Biochemist: This site mixes acidic side chains with exposed hydrophobic ones, so a binder has to cover greasy surface without leaving carboxylates stranded. The target is a DUF6894 domain-containing protein from Rhizobiaceae, and the binder is an antibody Fv.

Target sequence: MPHFYFNLVDHEGFSGGEEAYAFPDVATALVEAEIVLAEMALDGLPQGPLGRLEVEVLDEARVCVGKVSLELRRQIFP

Starting design: VH: EVQLVESGGGVVQPGGSLRLSCVASGFNFSLARMNWVRQAPGKGLEWVAFVGLREYYKYYAESVRGRFTISRDDSKNTVFLQMDSLRPEDTAIYYCAKESEYIVLGLLRHVLEHWGQGTLVTVSS VL: QSALTQPASVSGSPGQSITISCTGTSSNNIGSGDVSWYRQHPGEAPKAIIFDDSKRPSGISNRFSGSKFGNTASLTISGLQAEDEADYYCAANVGGKRWLFGGGTKVTVL

Predicted structure:
């Protein structure tokens, strides 16, 4: 079963990437990354004009094989 | 009644390893976020590690990053702390703590509401 | 050093009020976060007494009150009693997932 690393990026910087986790494929790892992204958003929405929350999924060779991200866009209409 | 019971502490030489366990009961463990907090003899509290609702959402104090690993097994209602490359400054009582979350004016607020009684780790030559 | 600054000790007489301060640093500003307070009697685990700057968990006496102004949080114990003699720690939750503790304040009841 392949192993994946998760890098978490929020307004406070980088975290994760030290431990590998087994999943059947990249698609399954990305679903888990999306669930983690949702929990990160509950802890704080992205701030500022370039703010985003991001989870990077890397393979055993540390190559990025997928990303999920969340941005907050606010638009006020006249 | 919420209960948290730590175990696995002991005496180990520098460079050694220990694995702490914290068995939880009295609440839905899968909905709880868990932390380890330590206290060196005669010293204050120091946060060590956090694990969210998913095991992959975890953070460490810089003093332990790369040496300690927090994990959870929801089927056993247990949070673990694997401690590798132990140093004398890691000597402390290690507490397992459960977060409680409250929504206040639309914001999620956190408190370490429940604590175990701790397990002692001594790292000495 | 601790991430948050507390006085090392505070003392008072029975029936009086005391206040413990907790100040963030320039790198660990607490003004936008939430602060919680923990009491620890000798030989016991810490117990949460205040969360979200000023709210009490269930079962905590209203003699304990908390506030925050700017980068300084305060815990006030009114009607001081002998059992209030303990160590008190402030803590801030950072980004939902990290915790910063103060160095602790020993409260003595004279």
């Amino acid at each position: 079963m392949p192993h994946f690393y998760f890098n978490l990026v929020d307004h406070e910087g980088f975290s994760g990437g030290e431990e590998a986790y087994a999943f059947p494929d990249v698609a399954t790892a990305l679903v888990e990354a999306e669930i983690v992204l949702a929990e990160m958003a509950l802890d704080g929405l992205p701030q500022g004009p370039l703010g985003r929350l991001e989870v990077e999924v890397l393979d055993e060779a540390r190559v990025c094989v997928g990303k999920v991200s969340l941005e907050l866009r606010r638009q006020i209409f006249p | 009644e919420v209960q948290l019971v730590e175990s696995g502490g002991g005496v180990v030489q520098p460079g050694g390893s220990l694995r702490l366990s914290c068995v939880a009961s009295g609440f839905n463990f899968s909905l709880a976020r868990m932390n380890w907090v330590r206290q060196a003899p005669g010293k204050g509290l120091e946060w060590v590690a956090f694990v969210g609702l998913r095991e992959y959402y975890k953070y460490y104090a810089e003093s332990v990053r790369g040496r300690f690993t927090i994990s959870r097994d929801d089927s056993k209602n247990t949070v673990f702390l694997q401690m590798d490359s132990l140093r004398p400054e890691d000597t402390a009582i290690y507490y397992c703590a459960k977060e409680s979350e409250y929504i206040v004016l639309g914001l999620l607020r956190h408190v370490l509401e429940h604590w175990g009684q701790g397990t002692l780790v001594t790292v000495s030559s | 050093q601790s991430a948050l600054t507390q006085p090392a000790s505070v003392s008072g007489s029975p029936g009086q009020s005391i206040t413990i301060s907790c100040t963030g640093t320039s790198s660990n500003n607490i003004g936008s976060g939430d602060v919680s307070w923990y009491r620890q009697h000798p030989g016991e685990a810490p117990k949460a007494i205040i969360f979200d700057d000023s709210k009490r968990p269930s079962g905590i006496s209203n003699r304990f009150s908390g506030s925050k102004f700017g980068n300084t949080a305060s815990l006030t114990i009114s009607g001081l009693q002998a059992e209030d003699e303990a160590d008190y720690y402030c803590a801030a939750n950072v980004g939902g997932k990290r915790w910063l503790f103060g160095g602790g304040t020993k409260v003595t009841v004279l």

Structural biologist: Numbering runs sequentially along each chain. All structures and outcomes here come from computation, and no affinity has been measured. Initially, heavy-chain R33, in CDR-H1, pairs with target E39 and D43. CDR-H2 lies across the target's helical stretch, E32 to D43, and reaches strand residues F6 and L8. Light-chain K97 and R98, in CDR-L3, meet the acidic patch at target D10 and E12.

Biochemist: What does heavy-chain Y57R + H110R do?

Structural biologist: Predicted binding is essentially unchanged. In CDR-H2, R57 keeps the tyrosine's packing on target L8, V36, E39 and M40, and trades its hydrogen bond to D43 for salt bridges with E39 and D43. R110, in CDR-H3, also pairs with D43. Lost contacts, including heavy-chain R54 against target V36, may offset these gains. The starting sequence remains the working design.

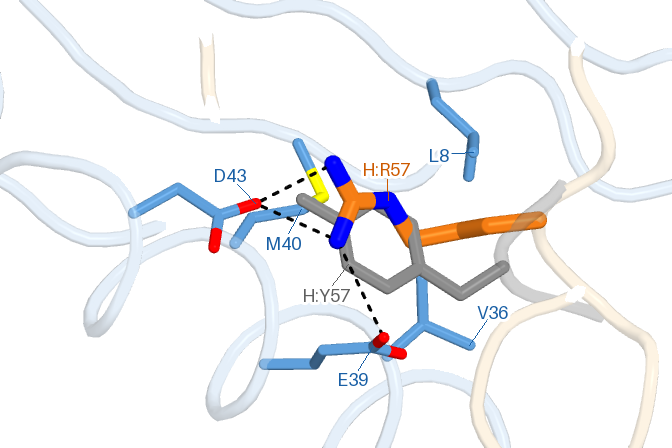
Heavy-chain Y57R beside target L8, V36, E39, M40 and D43, with the old side chain gray, the new one orange and target residues blue. Here and below, any dashes link polar atoms that lie close in one sampled model; the text counts only contacts that most of the models share.

Biochemist: And heavy-chain Y57E + light-chain R98F?

Structural biologist: Predicted affinity falls sharply, and no reliable pose emerges. Glutamate would face target E39 and D43, while phenylalanine cannot replace the R98 salt bridge to target E12. Either could be responsible.

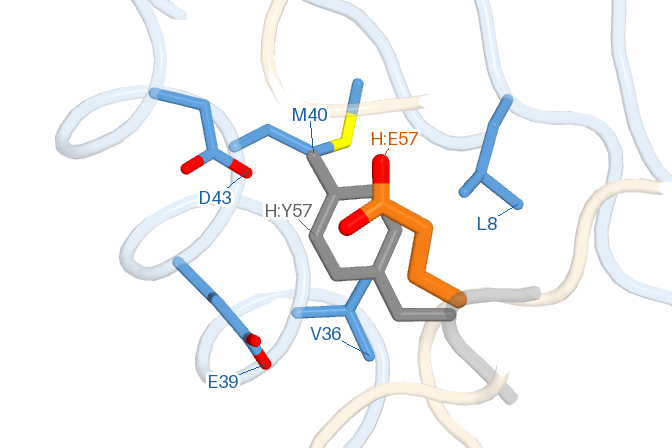
Heavy-chain Y57E, overlaid on the earlier pose, with target L8, V36, E39, M40 and D43.

Biochemist: What about heavy-chain Y57V alone?

Structural biologist: It underperforms in silico. The binding geometry is uncertain, but valine is probably too short to span target L8, V36 and M40, and it cannot hydrogen-bond to D43.

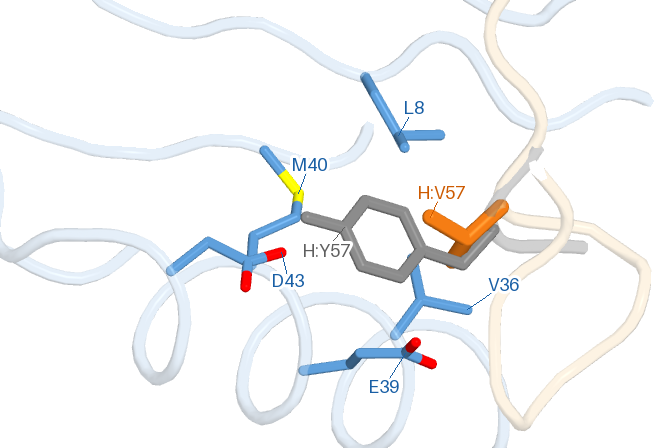
Heavy-chain Y57V with target L8, V36, E39, M40 and D43.

Biochemist: How does heavy-chain R54K + Y56Q fare?

Structural biologist: Predicted binding is greatly reduced, with no dependable pose. R54 pairs with target E32, and Y56 nestles among target F6, Y21, F23, E32 and V36. Lysine keeps the charge whereas glutamine gives up the ring, so I suspect the latter, though the pair doesn't separate them.

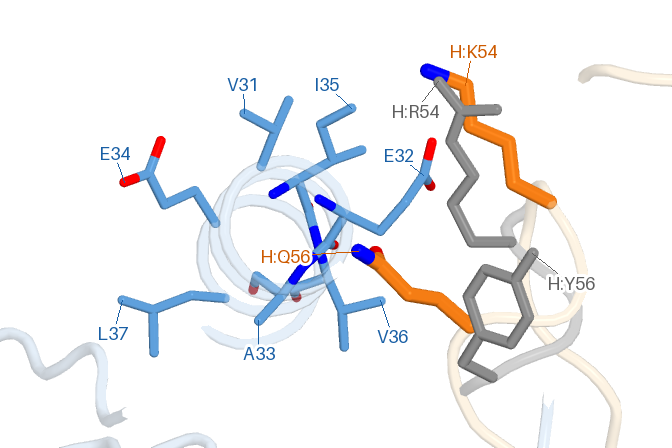
Heavy-chain R54K + Y56Q, overlaid on the earlier pose, along target V31 to L37.

Biochemist: And heavy-chain G52D + Y57E?

Structural biologist: Predicted affinity decreases steeply, and the model cannot settle on a placement. G52, in CDR-H2, only grazes target E39. Both substitutions would bring carboxylates toward that acidic helix, making repulsion a plausible cause.

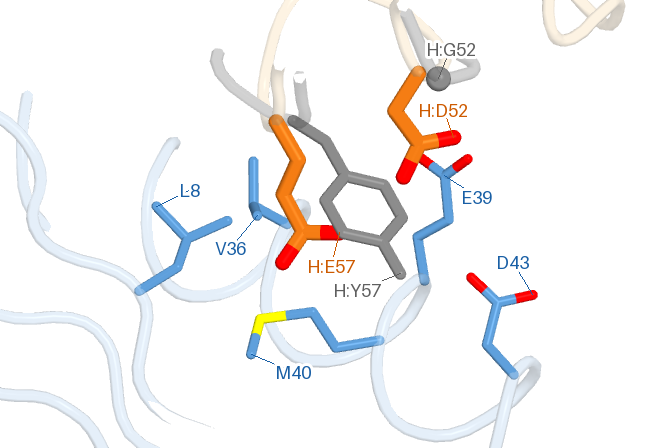
Heavy-chain G52D + Y57E, overlaid on the earlier pose, with target L8, V36, E39, M40 and D43.

Biochemist: What happens with heavy-chain R33P?

Structural biologist: This variant underperforms badly in silico and has no trustworthy pose. Proline cannot make the arginine's salt bridges to target E39 and D43, and it may also distort CDR-H1.

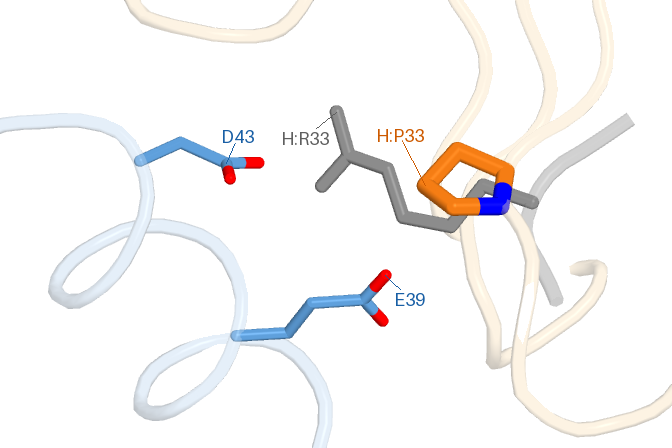
Heavy-chain R33P with target E39 and D43.

Biochemist: And heavy-chain R33K + G52D?

Structural biologist: Predicted binding is much reduced, again without a clear pose. Lysine may bridge target E39 and D43 less well than arginine's broad guanidinium group, or the aspartate may repel E39. The working design keeps R33 and G52.

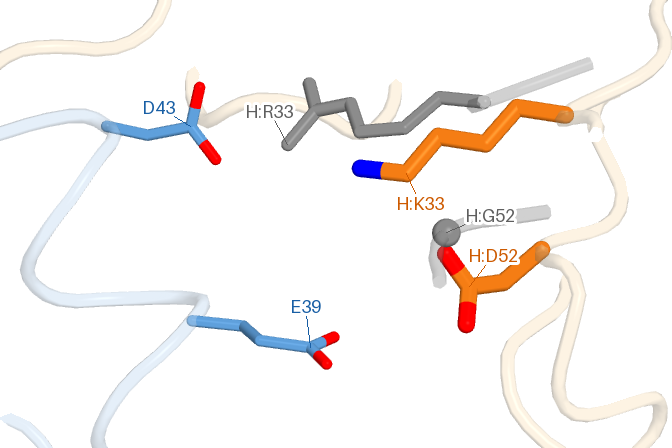
Heavy-chain R33K + G52D with target E39 and D43.

Biochemist: What about heavy-chain L53R + R54L with light-chain G95N?

Structural biologist: Predicted affinity holds about level. R53 keeps the backbone hydrogen bond and packing with target E39 and adds a salt bridge there. L54 still rests on target I35 and V36 but loses the E32 pairing. N95, in CDR-L3, hydrogen-bonds to target D10 and touches H11 and E12. Gains and losses may cancel, and none of these is retained.

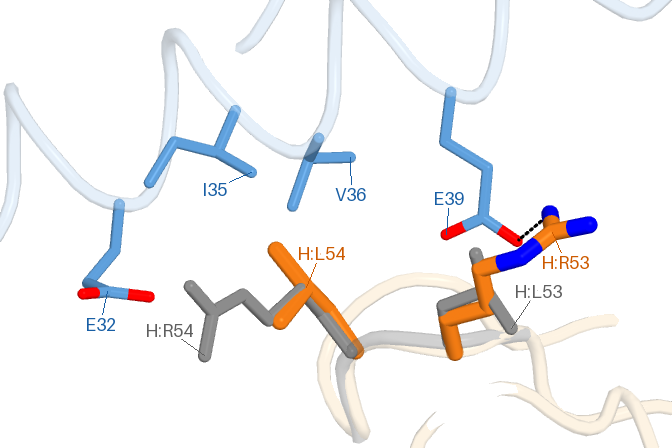
Heavy-chain L53R + R54L with target E32, I35, V36 and E39.

Biochemist: What does heavy-chain H110K do?

Structural biologist: Predicted affinity increases. Histidine only brushes target D43, whereas lysine, longer and dependably charged, forms a salt bridge with it, which likely explains the gain. Heavy-chain Y59 also picks up a hydrogen bond to target D10, while light-chain K97 loses its pairing with E12. This becomes the working design. The earlier arginine at 110 also reached D43, but was never tried alone.

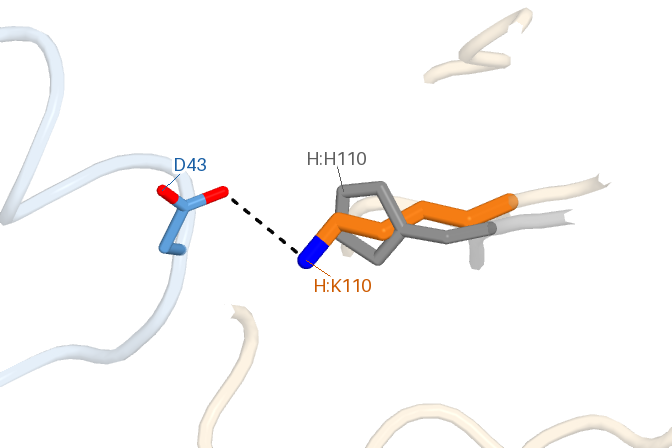
Heavy-chain H110K with target D43.

Biochemist: Next, heavy-chain Y56F + light-chain G33D?

Structural biologist: Predicted binding is improved, and both are carried forward. F56 gives up a hydrogen bond to target E32 and contact with F23, but keeps F6, Y21, E32 and V36 and reaches L8. This largely hydrophobic pocket may prefer a ring without a hydroxyl. Light-chain position 33, in CDR-L1, makes no lasting target contact with either residue, though the pair alone cannot apportion credit.

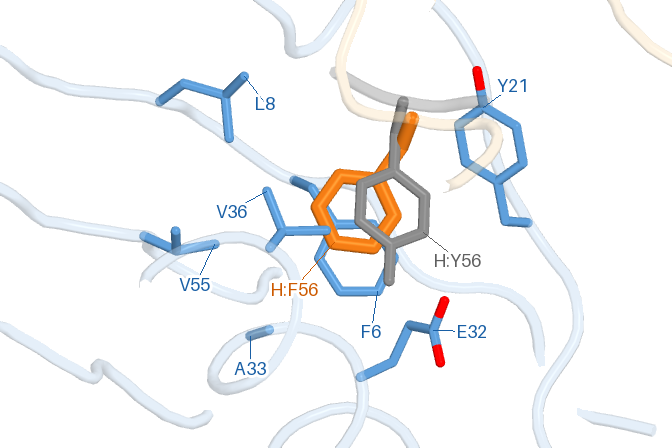
Heavy-chain Y56F among target F6, L8, Y21, E32, A33, V36 and V55.

Biochemist: And heavy-chain L31I?

Structural biologist: Predicted binding is about the same. Neither side chain at this CDR-H1 position consistently touches the target, so the working design keeps leucine.

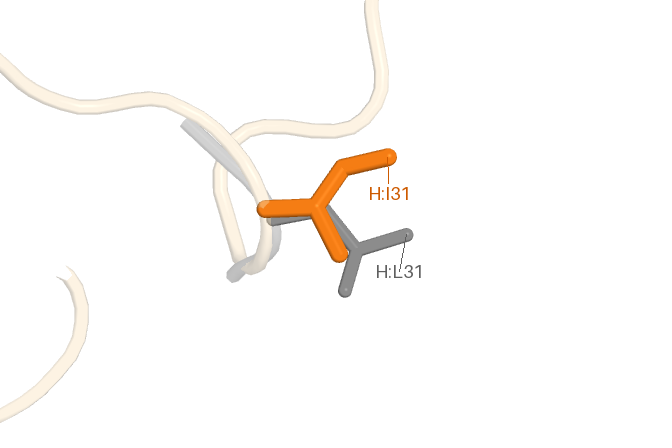
Heavy-chain L31I, with no target residue near enough to draw.

Biochemist: How about heavy-chain L108Q + light-chain R98K?

Structural biologist: It performs comparably in silico. L108, in CDR-H3, lies against target L42, whereas glutamine only skims L42 and D43. K98 gives up the salt bridge to target E12. Those contacts appear dispensable here, but neither substitution is adopted.

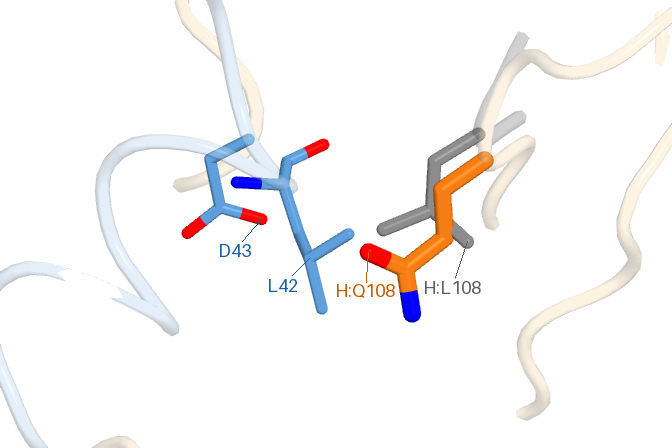
Heavy-chain L108Q with target L42 and D43.

Biochemist: What about heavy-chain Y57R + K58S with light-chain K97R?

Structural biologist: Predicted affinity rises, and all three enter the working design. R57 again preserves the packing and forms salt bridges with target E39 and D43. S58 surrenders the lysine's bonds to target E19 and Y21, while heavy-chain E55 gains a backbone hydrogen bond to Y21. Light-chain R97 keeps the salt bridge to target D10, leans on E12 and hydrogen-bonds to the G13 backbone, although R98 loses its E12 pairing.

Arginine's long stem and charged tip seem suited to the mixed surface facing heavy-chain 57. Still, Y57R brought no net gain alongside H110R, so the credit belongs to this combination.

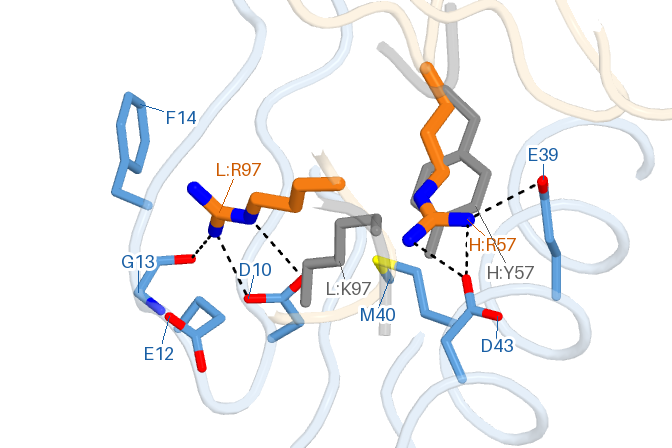
Heavy-chain Y57R and light-chain K97R with target D10, E12, G13, F14, E39, M40 and D43.

Biochemist: What if heavy-chain F56Y restores the tyrosine?

Structural biologist: Predicted affinity falls a long way. The ring packs against target F6, L8, Y21 and V36 and the tyrosine hydrogen-bonds to the backbone of E32 and A33, but heavy-chain E55 loses its backbone bond to Y21. Accommodating the hydroxyl may shift the loop, though the contacts hardly explain so large a drop. This single substitution does isolate a preference for phenylalanine in the working design, so F56 stays.

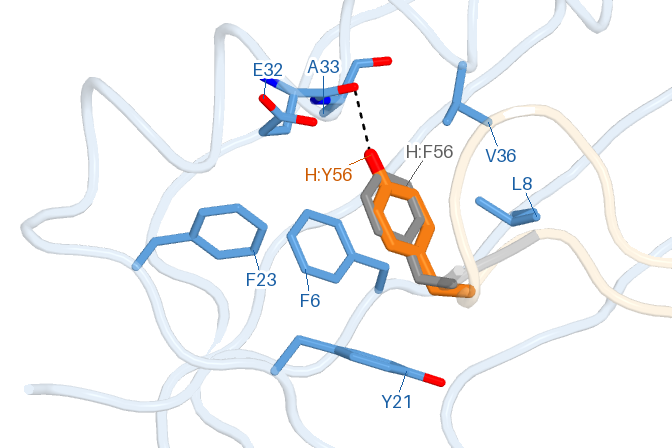
Heavy-chain F56Y among target F6, L8, Y21, F23, E32, A33 and V36.

Biochemist: And heavy-chain G52K + L53K?

Structural biologist: Predicted binding is severely reduced, and no convincing pose results. Positive charge looks suitable beside target E39, and arginine at 53 was tolerated in an earlier combination. Every variant replacing G52 does poorly, whatever the charge, which suggests a need for glycine's small size or flexibility. However, G52 is never changed alone.

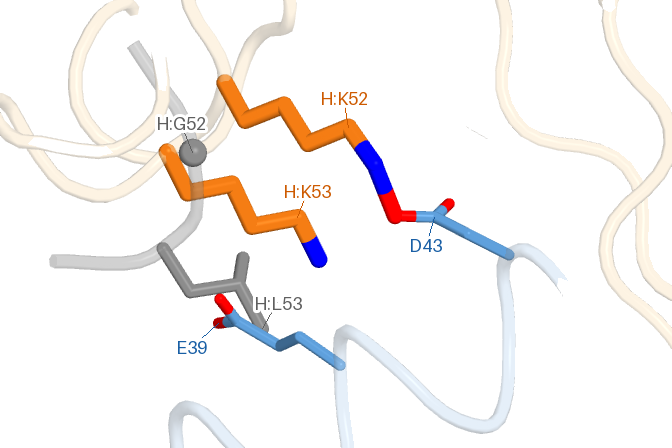
Heavy-chain G52K + L53K with target E39 and D43.

Biochemist: What does heavy-chain L108Y do?

Structural biologist: Predicted affinity decreases markedly. Tyrosine loses the leucine's contact with target L42, and heavy-chain Y102 and L105 pack there instead. Since glutamine was tolerated with little contact, the trouble is probably a bulky ring rearranging CDR-H3. L108 stays.

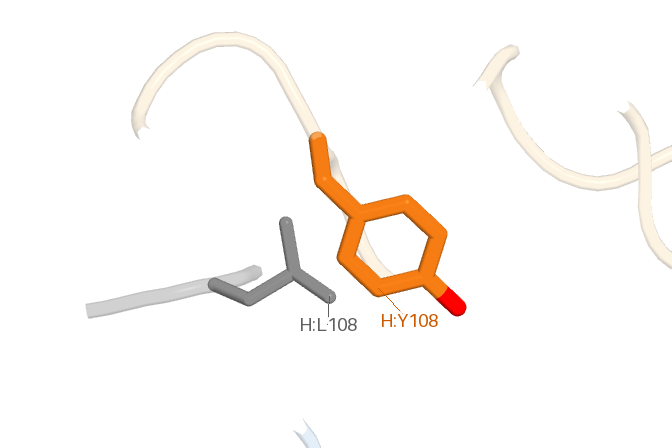
Heavy-chain L108Y, with the old binder overlaid on the new pose and no target residue near enough to draw.

Biochemist: And heavy-chain R54K + Y59W?

Structural biologist: The pair underperforms in silico. K54 preserves the salt bridge to target E32 and the packing on I35 and V36. W59, in CDR-H2, still touches target S15 but loses the hydrogen bond to it, and light-chain R97 loses its bond to target G13. That points tentatively to the tryptophan, and neither substitution is kept.

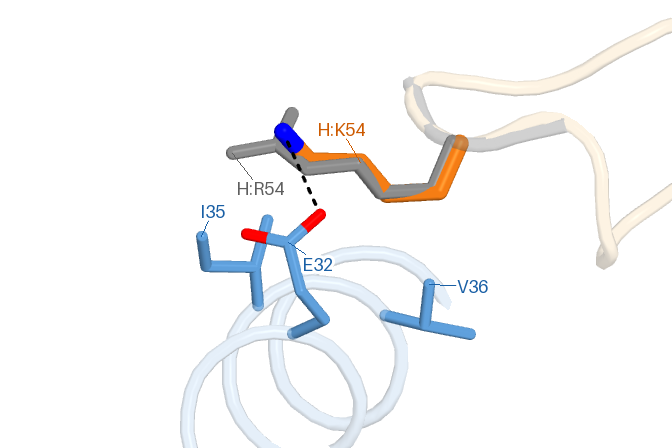
Heavy-chain R54K with target E32, I35 and V36.

Biochemist: Which design comes out best overall?

Structural biologist: The one carrying heavy-chain Y56F + Y57R + K58S + H110K and light-chain G33D + K97R. It far outperforms the start in silico, and its interface is modelled with confidence.

Final design: VH: EVQLVESGGGVVQPGGSLRLSCVASGFNFSLARMNWVRQAPGKGLEWVAFVGLREFRSYYAESVRGRFTISRDDSKNTVFLQMDSLRPEDTAIYYCAKESEYIVLGLLRKVLEHWGQGTLVTVSS VL: QSALTQPASVSGSPGQSITISCTGTSSNNIGSDDVSWYRQHPGEAPKAIIFDDSKRPSGISNRFSGSKFGNTASLTISGLQAEDEADYYCAANVGGRRWLFGGGTKVTVL

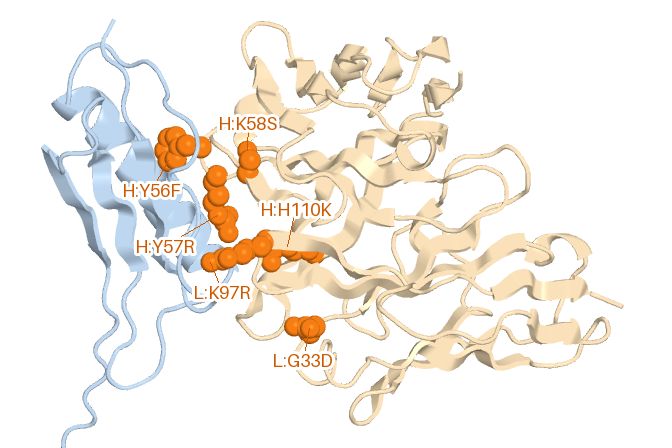
The final complex, with the target pale blue, the binder pale orange and side chains that differ from the start as orange spheres.

Biochemist: So what does this target want from a binder?

Structural biologist: The predictions favor positive charges around target E39 and D43, supplied by heavy-chain R33, R57 and K110. Position 57 seems to need a side chain large enough to cover target L8, V36 and M40 too. Beside it, heavy-chain 56 does best with phenylalanine against target F6, Y21 and V36.

Around that core, heavy-chain R54 pairs with target E32 and covers I35 and V36, while L53 and E55 make backbone hydrogen bonds with E39 and Y21. Heavy-chain Y59 holds target S15, framework R65 pairs with E18, and L108 rests on L42. Light-chain R97 engages target D10, E12 and G13.

The predictions disfavor proline at heavy-chain 33, tyrosine at 56, valine at 57 and a bulky ring at 108. On the weaker evidence of combined substitutions, they also argue against replacing heavy-chain G52, putting glutamine at 56 or tryptophan at 59, and pointing carboxylates at the target's acidic helix.